A tyrosine on one of the target's helices offered a binder both an aromatic face to lean on and a hydroxyl to pair with, alongside a leucine, a lysine and a glutamate. The target was a methyltransferase domain-containing protein from Vibrio.

Target sequence: MCHTVNFYHHNAAQLAAQYNAVTFEQVHCAWRSYWPCSGEQVLDVGAGSGRDARWFAERGCKVVAIEPAQALRKLGKEYTSACSMNRVEWLDSALPDLAALNASVYRFDLILVSAVWMHLSPDQRVLAMAKLAQLLSASGKLVISLRHGPFDDARQSFAVSVDELEQHAMNVGLGLCYVEDSEDIQGRNGVTWQKVVLEKKRAGS

Starting minibinder, 68 residues: MTELEKKALEKIEEMKKKAEEEGKELFMLFYPDSNELMVRVMDPDSDDDNEDTLHVNFKKNELKYKEK

Predicted structure:
Amino acid sequence: MCHTVNFYHHNAAQLAAQYNAVTFEQVHCAWRSYWPCSGEQVLDVGAGSGRDARWFAERGCKVVAIEPAQALRKLGKEYTSACSMNRVEWLDSALPDLAALNASVYRFDLILVSAVWMHLSPDQRVLAMAKLAQLLSASGKLVISLRHGPFDDARQSFAVSVDELEQHAMNVGLGLCYVEDSEDIQGRNGVTWQKVVLEKKRAGS
Amino acid sequence: MTELEKKALEKIEEMKKKAEEEGKELFMLFYPDSNELMVRVMDPDSDDDNEDTLHVNFKKNELKYKEK
């Protein structure tokens, strides 16, 4: 569906409102102290149209972006191609398998799973957490957003909780290091988020 | 309207008409981090990556159009 666009006297904030577009900072400010630094390896799971992937690449990160939806992946490839700092690698893959990512080759300092977890069934979450742990570097952080509230998209959704997430993480040697609640940037009624940061546990800690 | 905005609207209308004639869709997304608008023709029946695209950068006052 194509919508008519009116540019008259618009600025970035007005255009963002017209298209319900949000910035990286608006979505991810809750875990700002864990944002990656230049040179770090980043995996963006469910990268969509490339907002986050480009933001990471512009900061000097080396980004692998995972998006199974062809239309979004094509947009994301084009959007991220404008970044002169680093090239974003785009892969047609998805949780829980991430079959394109061999853990003997890929290691990530940050793995972002934003707005994906609620679409995984309980069985898929077990497999997903195991794979994510294998891909995480020794000092790496795994960031997962959890959506609470009604779901009105066509994809199936399953209830989430920090307790369930922590149990899955513990089973594969990860531990919870941070949780923060955040409001839904799009203002959807009844929708709230939690941003959860996980890391590898030290032996005997 | 700025000259960039006028050019963008003209091109979007051209892309919309062409897409309709070919049974394709026009997809638009705005990225506030960079103040950019991406416009792309999508063929729902094809994996072809080589379709018409329009990239409008309002911060740099640039417009780039790529025809298939």

That tyrosine, Tyr79, and its neighbours Lys74, Leu75 and Glu78 faced the binder's first two strands, while the binder's helix rested on target Phe7. Nothing was measured in a laboratory: every structure and every effect came from computational prediction. Each step edited the working design, meaning the best so far.

## Step 1: E51F

For the E51F variant, predicted binding deteriorated sharply. Binder Glu51 sat in a loop with no lasting target contact, and the variant could not be placed reliably, so contacts do not explain the loss. An aromatic ring may have been ill suited to the charged surroundings. Glu51 stayed.

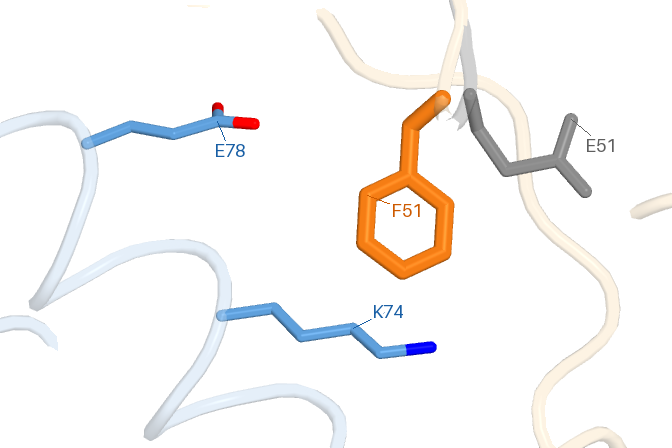
E51F laid onto the earlier pose, with the old side chain gray, the new one orange, and target Lys74 and Glu78 blue. Here and below, any dashes link polar atoms that lie close in one sampled model; the text counts only contacts that most of the models share.

## Step 2: L26E, M38L and R40A

The combined L26E, M38L and R40A change seemed to hurt modelled binding and was set aside. On the binder's second strand, Leu38 kept methionine's partners, but Ala40 gave up arginine's salt bridge to target Glu78 and its packing against Lys74 and Leu75. Binder position 26, on the first strand, had little contact to lose. The binder shifted, and no single edit could be blamed.

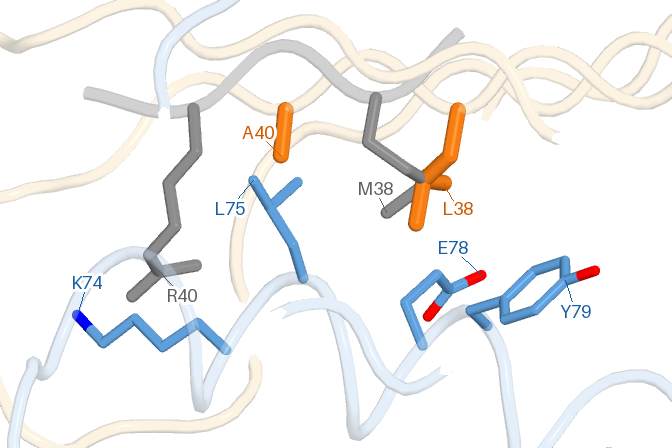
M38L and R40A beside target Lys74, Leu75, Glu78 and Tyr79.

## Step 3: M38F

Computed engagement of the target by the M38F variant persisted essentially unchanged. Binder Met38 had lain against target Leu75, Glu78 and Tyr79, whereas the ring met only the latter two. As the binder moved, its helix gained contacts while its Met28 and Phe30 lost some, perhaps an even trade. The working design kept Met38.

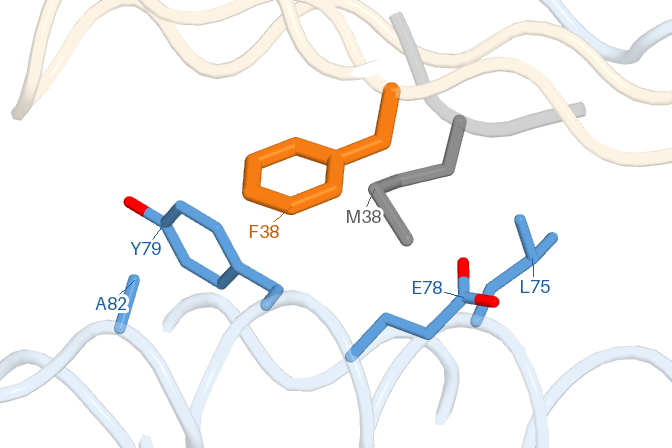
M38F among target Leu75, Glu78, Tyr79 and Ala82.

## Step 4: K16Q

Introduced into this binder, K16Q was a roughly neutral change for predicted binding and was not adopted. Lys16, on the binder's helix, only grazed target Cys2 and Thr4, and glutamine grazed Cys2 alone. A charge so peripheral probably contributed little.

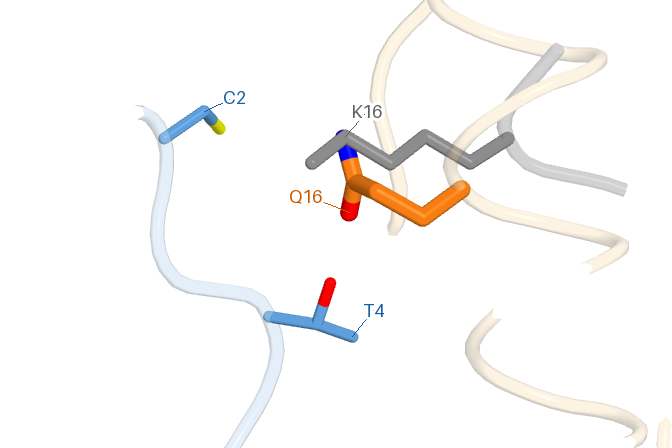
K16Q near target Cys2 and Thr4.

## Step 5: Y31N

Y31N was predicted to be highly detrimental to binding. Tyr31, on the binder's first strand, had donated or accepted a hydrogen bond at the backbone of target Ser49 and nestled against Arg51 and Tyr79. The variant had no dependable placement, plausibly because asparagine lacks both the reach and the broad face of tyrosine. Tyr31 was retained.

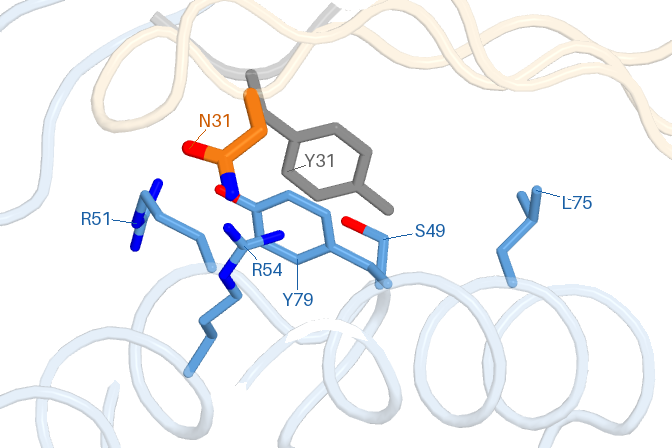
Y31N laid onto the earlier pose, among target Ser49, Arg51 and Tyr79.

## Step 6: L26D, P32A and M42P

With L26D, P32A and M42P engineered in, the binder was expected to be a far looser partner, and the edits were dropped. Binder Pro32 had fitted its loop against target Ala16, Ala21, Val22 and Thr23, Met42 had covered target Ala71 and Leu75, and Leu26 had been marginal. No convincing complex emerged. Removing proline may have loosened the loop, and adding one may have disrupted the second strand, but these effects were not separated.

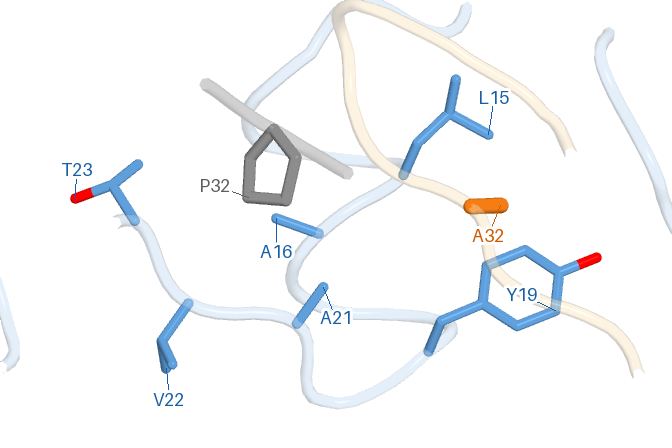
P32A laid onto the earlier pose, beside target Ala16, Ala21, Val22 and Thr23.

## Step 7: E5D, M28N and H55E

For the variant carrying E5D, M28N and H55E, modelled binding deteriorated. On the binder's helix, the shorter Asp5 no longer reached target Phe7. On its first strand, Asn28 exchanged methionine's packing with target His3 and Val5 for glancing contacts as the pose changed. Binder position 55 made no consistent contact in either form. Lost packing was a plausible cause, and none of the edits was kept.

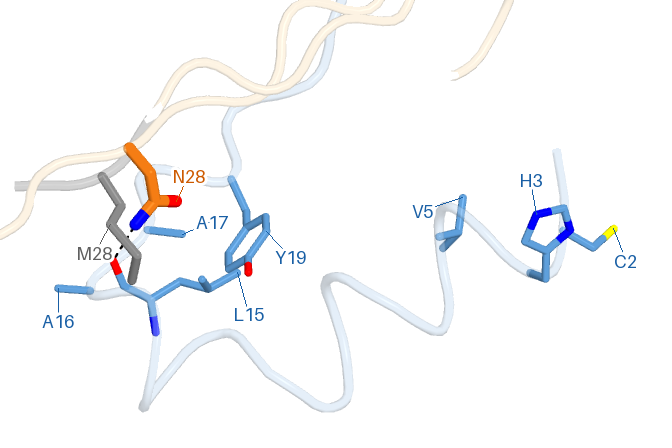
M28N with target His3, Val5, Ala16 and Ala17.

## Step 8: M28T, S34E and R40E

Together, M28T, S34E and R40E seemed to hurt predicted binding badly and were discarded. Binder Met28 had touched target His3 and Val5, Ser34 in the binder's loop had hydrogen-bonded to target Tyr79, and binder Arg40 had paired with target Glu78. Reversing that last charge might have brought repulsion, though the complex was too uncertain to show it.

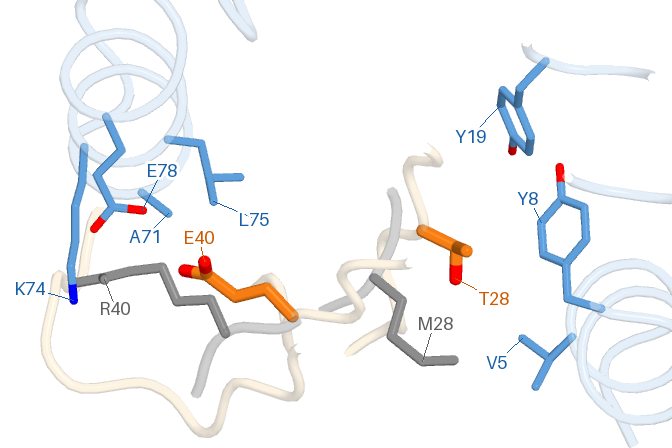
R40E and M28T with target Val5, Tyr8, Lys74, Leu75 and Glu78.

## Step 9: F30V

Computed engagement of the target by the F30V variant waned. Phe30, on the binder's first strand, had spanned target Ala12, Leu15, Ala16, Tyr19 and Ala21, but valine reached only Tyr19 and Ala21. The binder resettled, and its new contacts apparently did not make up for the ring's broad hydrophobic coverage. Phe30 remained.

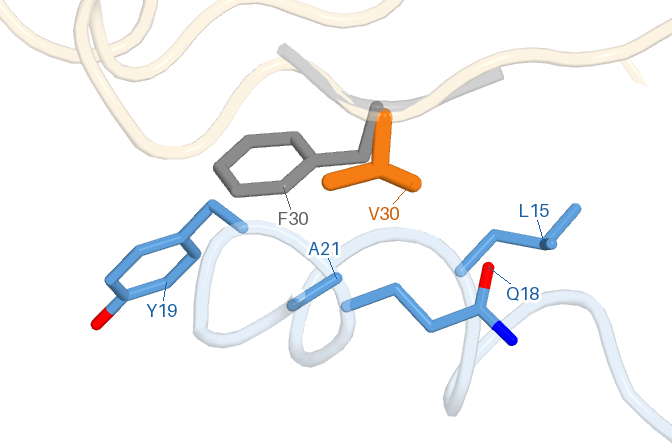
F30V, with the old binder laid onto the new pose, near target Leu15, Gln18, Tyr19 and Ala21.

## Step 10: D33Y

Introduced into this binder, D33Y was a major setback for predicted binding. Asp33, in the binder's loop, had rested on target Thr23 and hydrogen-bonded to the backbone of Phe24. A small carboxylate suits the exposed backbone amides at the start of a helix, and tyrosine probably could not fill that role. The variant found no trustworthy pose and was abandoned.

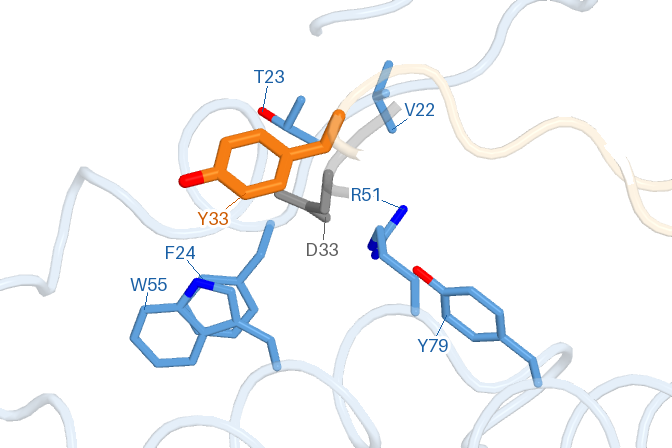
D33Y laid onto the earlier pose, near target Val22, Thr23 and Phe24.

## Step 11: K16Q, K24L and M38L

Applied together, K16Q, K24L and M38L were predicted to be beneficial for binding, and the variant became the working design. Binder Leu38 lay against target Leu75 and Glu78 but left Tyr79, Gln16 merely brushed target Leu15, and loop position 24 stayed out of contact. Elsewhere, binder Leu29 reached target Leu75, and binder Glu51 and Lys66 formed salt bridges with target Lys74 and Glu78, respectively. A better fit along this helix may explain the gain, which could not be assigned to one edit.

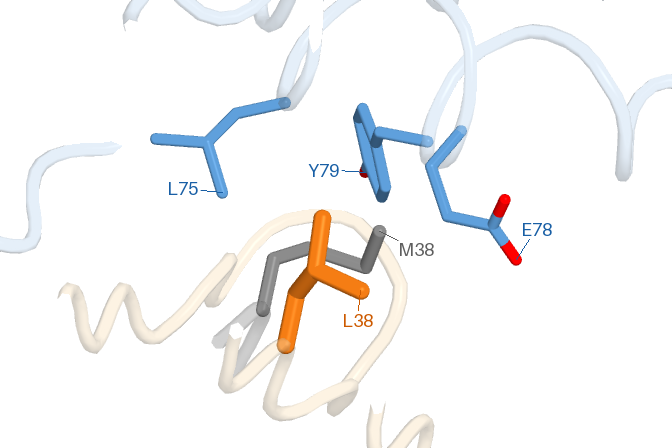
M38L beside target Leu75, Glu78 and Tyr79.

## Step 12: R40A

With R40A engineered in, the binder was expected to be a tighter partner, and the edit was carried forward. In the working design, binder Arg40 had already lost its salt bridge and only leaned on target Leu75, which alanine scarcely reached. Binder His55 now hydrogen-bonded to target Glu78, although binder Glu51 lost its bridge to Lys74 and approached the like charge of Glu78. Trimming a bulky, unpaired arginine may have let the third strand settle closer. The loss in step 2 therefore probably reflected L26E or the different background.

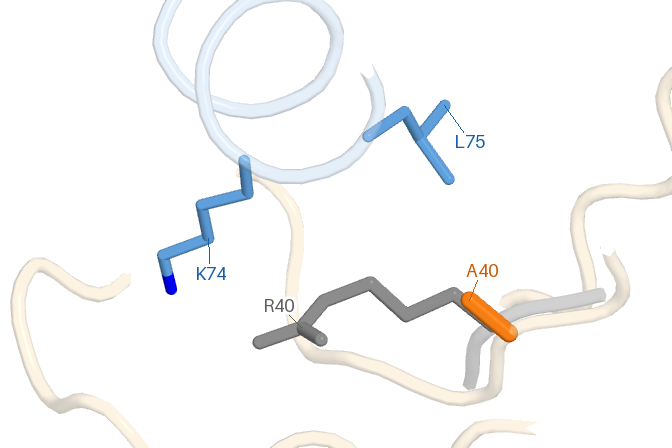
R40A beside target Lys74 and Leu75.

## Step 13: L29N, Y31F and S34W

For the variant with L29N, Y31F and S34W, predicted binding deteriorated, so the working design stood. Binder Phe31 preserved aromatic packing but lost the hydrogen bond to target Ser49, while binder Asn29 gained one to that serine and left Gln18. In the shifted pose, binder Trp34 met target Arg54, Trp55 and Glu58, forfeiting serine's bond to Tyr79. The new contacts may not have compensated for the missing hydroxyls.

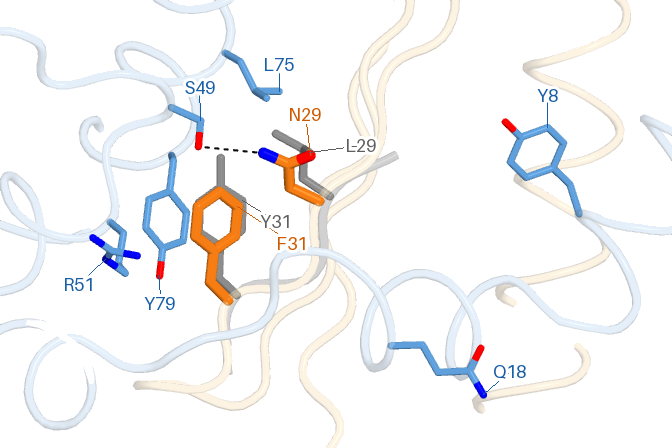
Y31F and L29N among target Gln18, Ser49, Arg51, Leu75 and Tyr79.

## Step 14: L29R, L37V and S46H

The L29R, L37V and S46H change seemed to hurt modelled binding severely and was not kept. Binder Arg29 hydrogen-bonded to target Gln18 and Ser49 but left Leu75. Val37, on the binder's second strand, settled against target Phe7 and Tyr8, and loop residue His46 kept a backbone bond to target Gln70 but not Lys74. Binder Phe27, Leu38 and Met42 also came away from Leu75, suggesting that uncovering this leucine outweighed the added contacts.

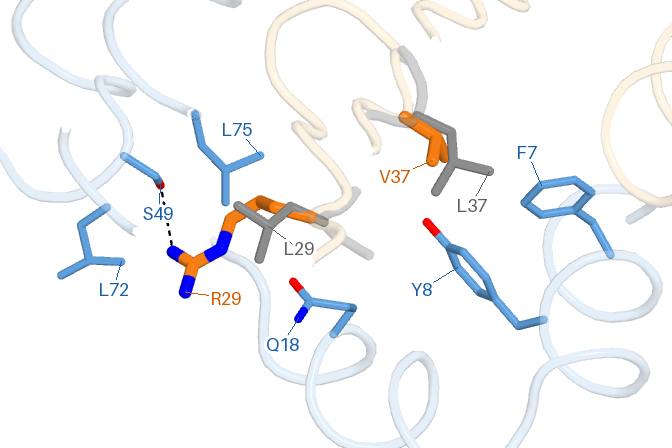
L29R and L37V with target Phe7, Tyr8, Gln18, Ser49 and Leu75.

## Step 15: D33S, L37I and D45H

With D33S, L37I and D45H, computed engagement of the target waned steeply, and the variant was rejected. Binder Ser33 lost aspartate's bond to the backbone of target Phe24, and neighbouring Pro32 withdrew from target Val22 and Thr23. Binder positions 37 and 45 made only faint contact before and after. Read alongside step 10, this pointed to the loss of Asp33, without isolating it.

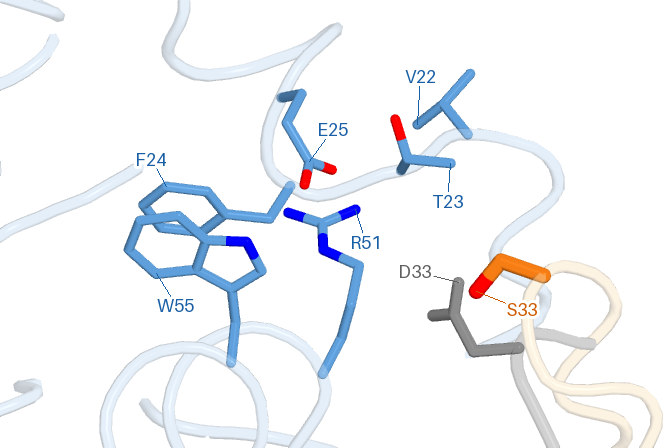
D33S near target Val22, Thr23, Phe24 and Glu25.

## What the target favored

The best design carried K16Q, K24L, M38L and R40A. It was predicted to bind far better than the start, with a confidently modelled interface.

Final sequence: MTELEKKALEKIEEMQKKAEEEGLELFMLFYPDSNELLVAVMDPDSDDDNEDTLHVNFKKNELKYKEK

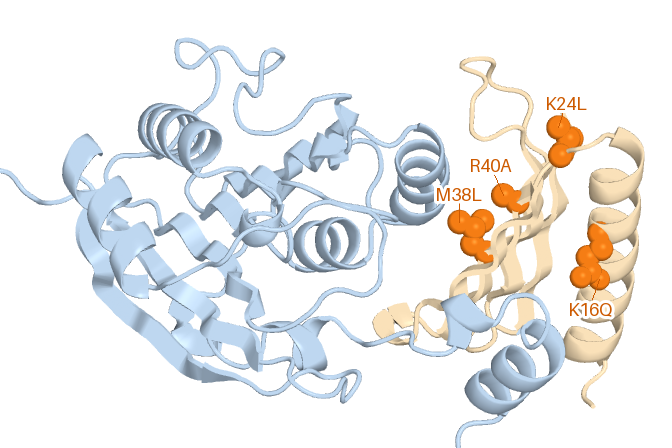
The final complex, with the target pale blue, the binder pale orange and the side chains that differ from the start as orange spheres.

The predictions favored an interface built on binder positions 30 to 34. Single edits supported a large hydrophobic ring at 30, a tyrosine at 31 reaching target Ser49 and Tyr79, and an aspartate at 33 meeting the backbone of target Phe24. Combined edits suggested, less firmly, proline at 32 and a small hydroxyl at 34 for target Tyr79.

They also favored covering target Leu75 with hydrophobic side chains at binder positions 27, 29, 38 and 42. In the final background, alanine was preferred to arginine at 40, with binder His55 and Lys66 partnering target Glu78. The changes to avoid were shrinking the aromatics at 30 and 31, replacing Asp33, placing phenylalanine at 51 and, on the evidence of combined edits, putting proline in the second strand or trading the cover over Leu75 for polar contacts.